An aspartate sits at the edge of a helix in this binding site, with a surface of tyrosines and alanines on one side and an exposed strand on the other. It belongs to the target, 2-amino-4-hydroxy-6-hydroxymethyldihydropteridine pyrophosphokinase from Phycisphaerae.

Target sequence: MVTHEPQQARDSQPAIHSAPGHVFVALGSNLGDREAHIYYALAELDRTPGVRVLRCSALHETEPVGGPPGQERYLNAVAELDTQAPPRELLALLLEIERRHGRTRGEPDAPRTLDLDLLLYREEAIARPELTIPHPRMWQRDFVLRPLAELCGEAGLRALRERWAGERGPACTST

Starting minibinder, 65 residues: MVLDREELKEEIMKELVDYAEKIKDPKEKKKKKKELIKIFKDYYMNGGEPPNPEQLKIYEKIKKL

Modelled complex:
Amino acid sequence: MVTHEPQQARDSQPAIHSAPGHVFVALGSNLGDREAHIYYALAELDRTPGVRVLRCSALHETEPVGGPPGQERYLNAVAELDTQAPPRELLALLLEIERRHGRTRGEPDAPRTLDLDLLLYREEAIARPELTIPHPRMWQRDFVLRPLAELCGEAGLRALRERWAGERGPACTST
Amino acid sequence: MVLDREELKEEIMKELVDYAEKIKDPKEKKKKKKELIKIFKDYYMNGGEPPNPEQLKIYEKIKKL
């Protein structure tokens, strides 16, 4: 009896050619025109030589976590990138984009309009003071996990959680 | 709704045009118009292929800003 069919293993969409180890960035905004900040950031990423945005999740509106009362609500999304840029160069790009969007320095009262976080970089594990991959808090954040599941599917998210299983991530205080 | 790359480029252009249409300050609106023309050209004109009719509709909206 060889009526086995290969069709049920298609949880991940084949619209993008699969390669091991995808690059994922979280985008968030809770000040100013939140949608415009996110869409400009996506365009800035996609127009950088050697970087392409393959897909992006829907925008999710979420409550700020642990912030003072009356804080603006976030819009959150996750994007998948195709890039050969090394992780540290990619981090530098993300920081530069945040700066263009009105970055917060040690300077008083600069508005904070865009957060970009590197979540995953293919199969790499990185633990440096300025860069930890997988992002150490991504696994506890619904505002990351839900948009990420839109890109990789529930089975894909489950596989990612299993691959990176363990509550002993690198000690990192960045949020 | 997850967008693939070509759908995402279209969504970016549409949403940024909608944002620019709401700008009341004429100087800021003109600045954004110039930025959107650059993005449109990078997306649809610098690769050597002409924009398709749907992309041209977006360009017409940009030009009217």

That aspartate, Asp46, meets Arg5 from the binder's first helix and Tyr43 from its second. The first helix also runs across target Tyr39 and Tyr40, while the binder's opening loop lies along the strand. All structures and binding changes here are computed by a model, not measured. Each trial mutates the parent, the best design so far, and is compared with it.

What does K29R do in the binder's second helix?

Result: The mutation is predicted to be neutral, and the parent stays. Neither lysine nor arginine makes a lasting contact with the target, and the charge is unchanged.

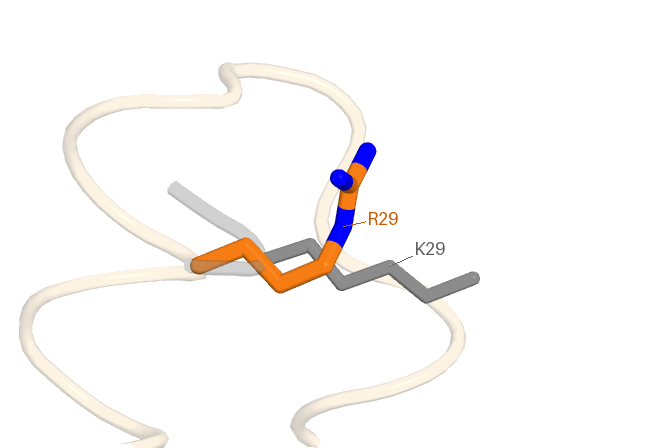
K29R, with the old side chain gray and the new one orange; target residues, blue in close-ups, are too distant to appear here. In every panel, a dashed line is a polar contact in that particular model; the discussion ignores those that don't recur across predictions.

How does the first helix take the conservative pair R5K+L8I?

Result: The variant is predicted to bind far more weakly and is dropped. Lys5 keeps the backbone hydrogen bond to target Leu54 but loses arginine's salt bridge to Asp46 and its packing against Arg52. Ile8 retains leucine's contacts with target Val53 and Cys56 and adds Arg55. The lost bridge is a plausible cause, though either mutation could contribute.

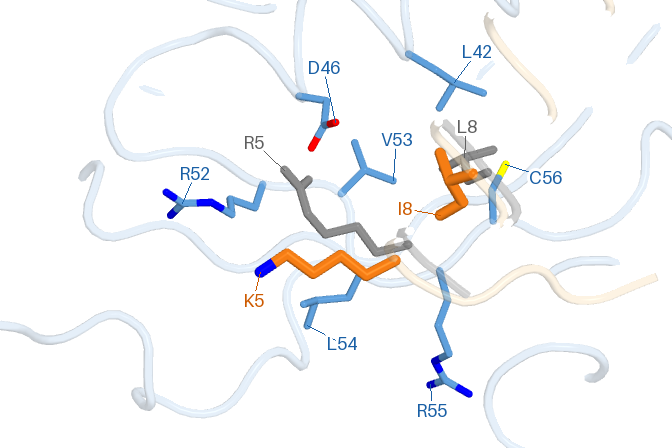
R5K+L8I beside target Leu42, Asp46 and the strand from Arg52 to Cys56.

What happens when L3Y puts a ring in the binder's opening loop?

Result: It is predicted to be tolerated, with no gain, and is not kept. Both residues hydrogen-bond to target Cys56 backbone to backbone, which probably explains why the side chain matters little.

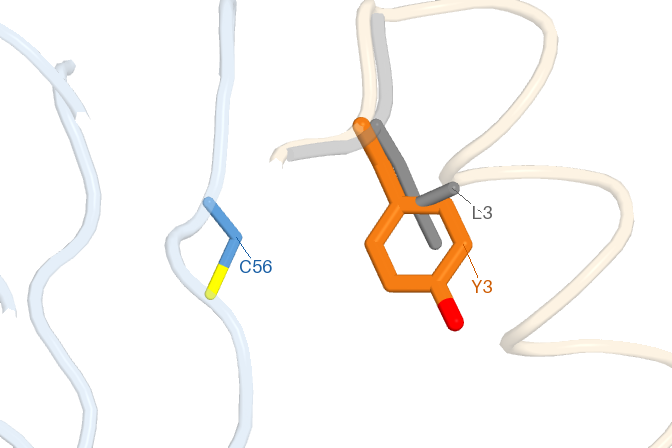
L3Y next to target Cys56.

How does L8F+E11I fare in the first helix?

Result: The pair greatly underperforms in silico. Phe8 keeps target Val53 but trades Cys56 for Leu42 and Asp46, and Ile11 only grazes target Tyr39, where glutamate rested. Binder Arg5 also loses its backbone bond to target Leu54, and binder Ile12 leaves target Ala43, suggesting that the helix sits differently.

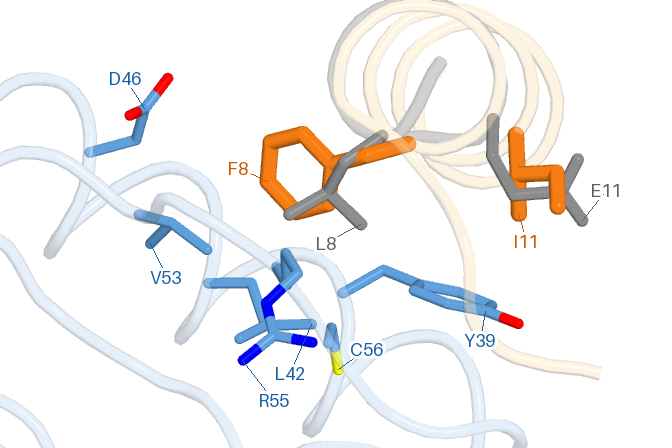
L8F+E11I among target Tyr39, Leu42, Asp46, Val53, Arg55 and Cys56.

What follows from reversing two binder charges with R5D+E35R?

Result: This is predicted to be severely damaging. In the parent, Arg5 pairs with target Asp46, while binder Glu35 merely brushes target Tyr40. The variant cannot be placed reliably, so its contacts are unknown. Repulsion between the new aspartate and Asp46 is a reasonable guess.

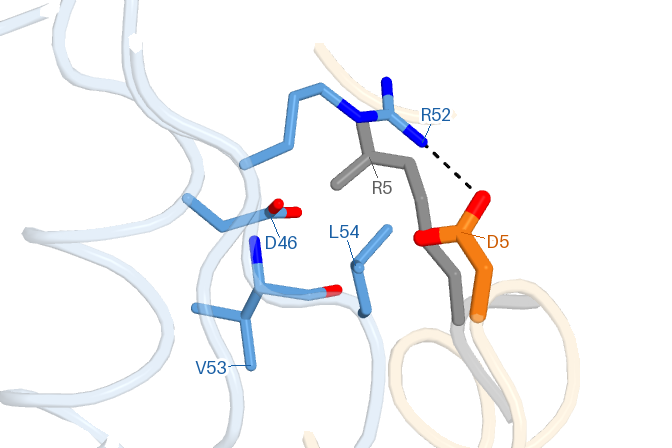
R5D with target Asp46, Arg52, Val53 and Leu54.

What does L8F do alone?

Result: It is predicted to diminish binding sharply, so Leu8 stays. The ring again leaves target Cys56 for Leu42 and Asp46, and binder Ile12 again loses target Ala43. L8F is thus enough for a large setback without E11I, probably because phenylalanine is too bulky for the space leucine fills.

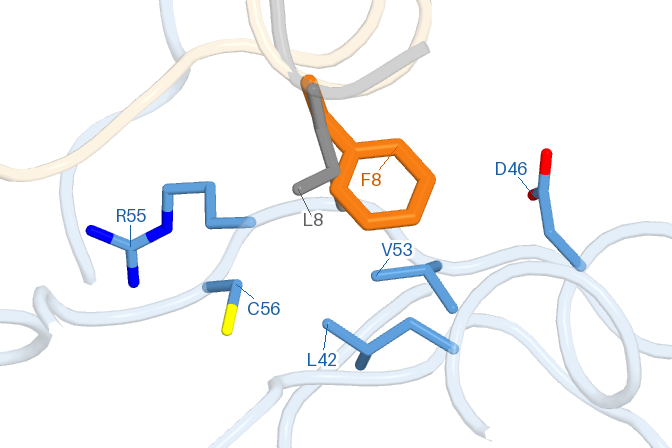
L8F among target Leu42, Asp46, Val53, Arg55 and Cys56.

What if Y43F removes a hydroxyl from the binder's second helix?

Result: The variant is predicted to bind more tightly and becomes the parent. Tyrosine touched and hydrogen-bonded to target Asp46, whereas phenylalanine lies against Ala43, Asp46 and Arg47. Binder Arg5, Leu16 and Ile39 also gain contacts with target Val53, Ala36 and Tyr40, respectively. Broader packing seems to outweigh the lost hydrogen bond.

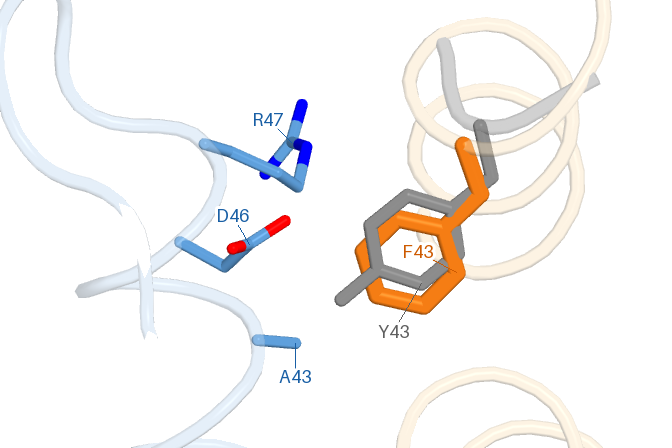
Y43F beside target Ala43, Asp46 and Arg47.

Does lengthening the neighbouring acid with D42E matter?

Result: The mutation is predicted to be deleterious and is set aside. Either acid rests against target Arg47 and forms a salt bridge with it. Binder Arg5 exchanges its packing against target Val53 for a hydrogen bond to that residue's backbone, but the contacts do not clearly explain the decline.

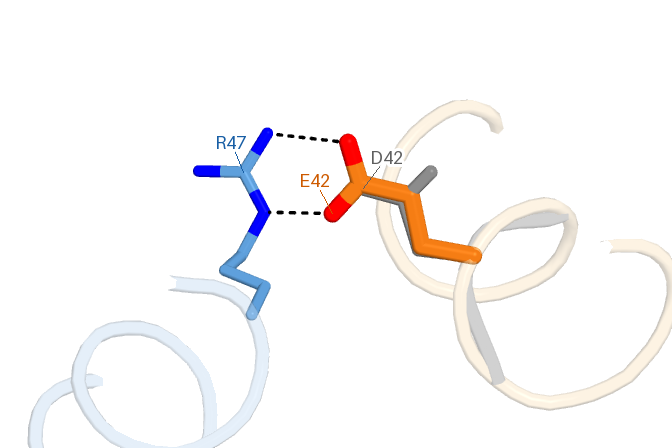
D42E beside target Arg47.

How does the binder respond to V2A+L16M?

Result: Much weaker binding is predicted. Val2 touches target Arg55, Glu150 and Leu151, while the smaller alanine reaches only Glu150. Met16 keeps leucine's partners, target Ala36, Tyr39 and Tyr40. Among other shifts, binder Glu11 loses a hydrogen bond to target Tyr39, and binder Tyr19 parts from Tyr40. A loosened opening loop may be responsible, but neither mutation is tested alone.

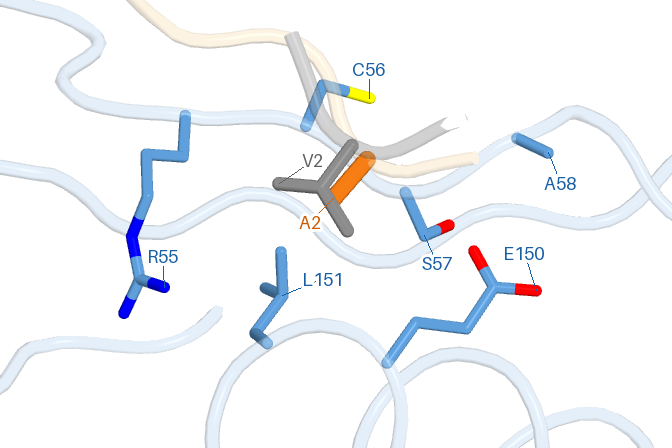
V2A with target Arg55 through Ala58, Glu150 and Leu151.

What comes of the charge reversal E11R in the first helix?

Result: It outperforms the parent in silico and is carried forward with Y43F. Arg11 still lies against target Tyr39, though without glutamate's hydrogen bond. The contacts alone do not account for the gain. Arginine may suit the aromatic ring, or the negative charge around target Glu35 and binder Glu15.

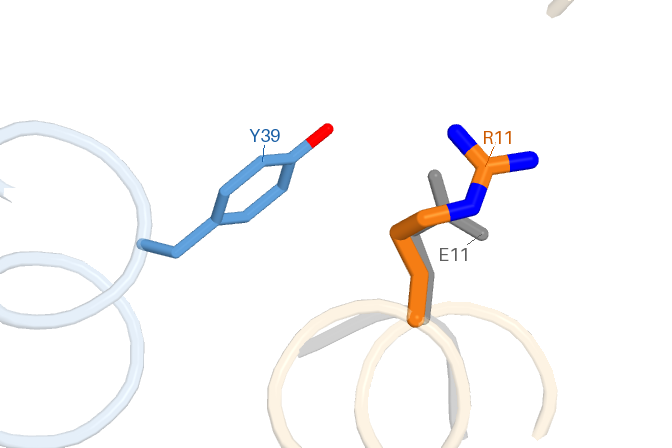
E11R next to target Tyr39.

With Arg11 in place, what does D42E do?

Result: It again underperforms in silico, and binder Asp42 stays. The salt bridge and packing with target Arg47 persist, but binder Ile39 now loses touch with that arginine. The two trials suggest that the shorter acid fits better here.

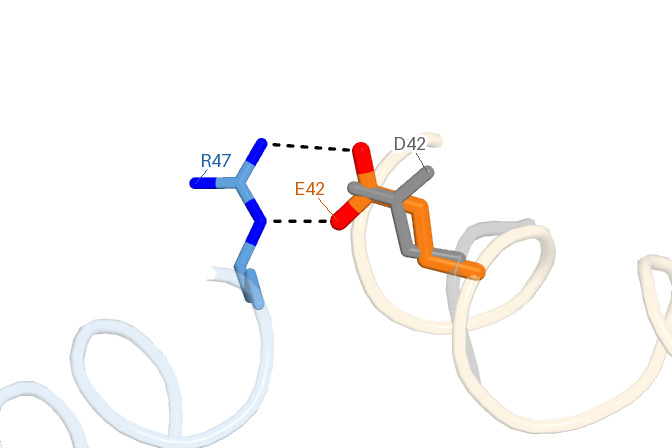
D42E and target Arg47.

What is the effect of E21K, also in the first helix?

Result: Predicted binding is essentially unchanged, and the parent is retained. Neither side chain engages the target steadily. Binder Glu35 comes near the like-charged target Glu44, and binder Arg5 loses packing against target Leu54, without evident cost.

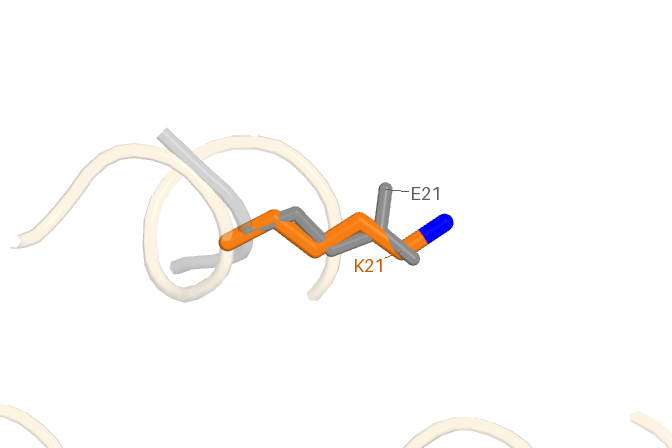
E21K, with no target residue near enough to draw.

How does R5Y+R11N, replacing two binder arginines, turn out?

Result: The pair is predicted to be strongly deleterious. Tyr5 preserves the backbone bond to target Leu54 but offers Asp46 a hydrogen bond in place of a salt bridge. Asn11 hydrogen-bonds to target Tyr39 instead of lying against it. Binder Ile12 and Leu16 also lose target Ala43 and Ala36, respectively. Lost charge and looser packing may both contribute.

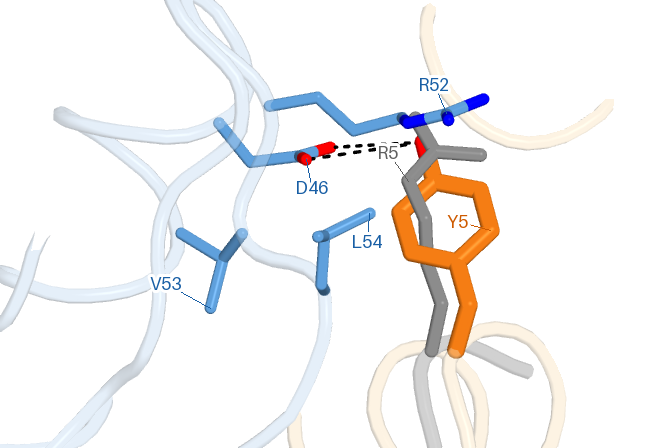
R5Y with target Asp46, Arg52, Val53 and Leu54.

What about D4E+K9R, which preserves the charge at both binder positions?

Result: The pair is predicted to boost binding, and both mutations join the parent. Asp4 only skimmed target Leu54 and Arg55, whereas Glu4 settles against Arg55. Lys9 hardly reached target Asp46, whereas Arg9 forms a salt bridge with it. Longer reach may help at either position, so the credit cannot be divided.

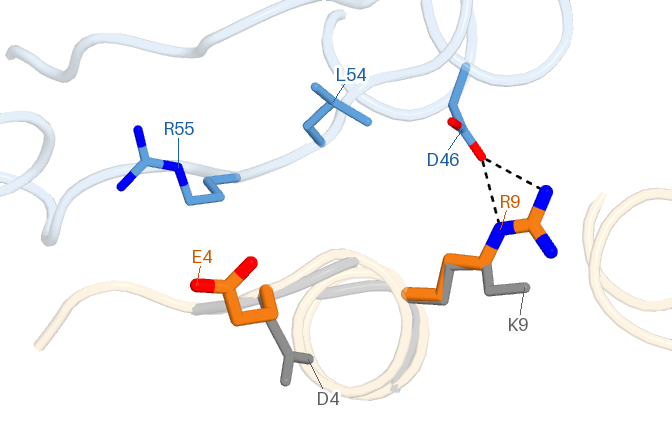
D4E+K9R near target Asp46, Leu54 and Arg55.

What happens with tyrosines at those same positions, E4Y+R9Y?

Result: The variant is predicted to bind more weakly and is discarded. Tyr4 still contacts target Arg55, and Tyr9 replaces the salt bridge to target Asp46 with packing and a hydrogen bond. Binder Arg5 loses its packing against target Arg52 and Val53. This fits a preference for arginine beside Asp46, though it does not isolate one.

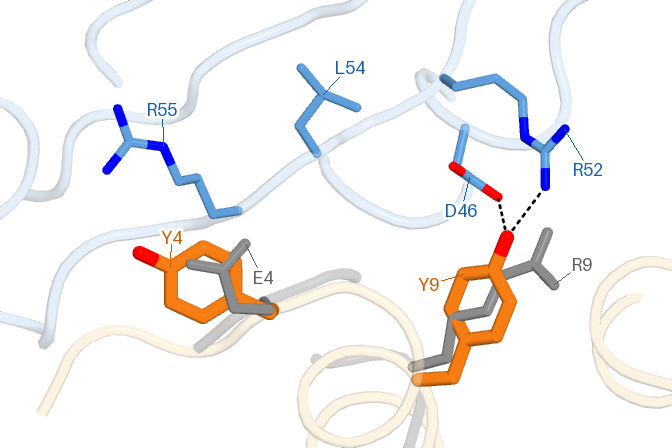
E4Y+R9Y near target Asp46, Arg52, Leu54 and Arg55.

What does turning two binder acids into amides with E4Q+E15Q do?

Result: The change is predicted to be neutral and is not adopted. Gln4 keeps the contact with target Arg55, and Gln15 the one with target Tyr39. Removing the negative charge near target Glu35 brings no net gain. Packing may matter more than charge at these positions, or the two effects may cancel.

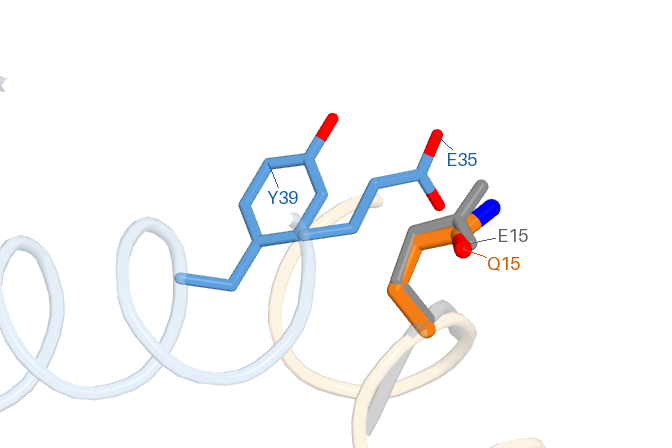
E15Q with target Glu35 and Tyr39.

The best design overall carries D4E+K9R+E11R+Y43F. It is predicted to bind far more tightly than the starting minibinder, and its interface is modelled with confidence.

Final sequence: MVLEREELRERIMKELVDYAEKIKDPKEKKKKKKELIKIFKDFYMNGGEPPNPEQLKIYEKIKKL

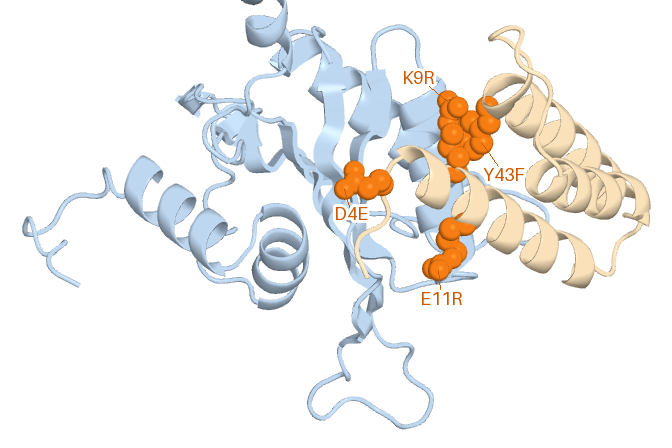
The final complex, with the target pale blue, the binder pale orange and the side chains that differ from the start as orange spheres.

For this target, the predictions favor arginines at binder positions 5 and 9, both forming salt bridges to target Asp46, and a short acid at position 42 facing target Arg47. Along the target's strand, binder residues 3 and 5 supply backbone hydrogen bonds, supported by packing from Val2, Leu8 and a glutamate or glutamine at position 4. Over the target's helix, the favored binder has phenylalanine at 43 and arginine at 11. Binder Ile12, Leu16, Tyr19 and Ile39 complete a largely hydrophobic face there, although none is tested alone.

The predictions argue against phenylalanine at binder position 8 and glutamate at 42. Replacing Arg5 or Arg9, or shrinking Val2, also looks risky, with the caution that this evidence comes from paired mutations. Binder positions 3, 21 and 29, whose side chains make no steady contact with the target, tolerate the substitutions tried but show no predicted gain.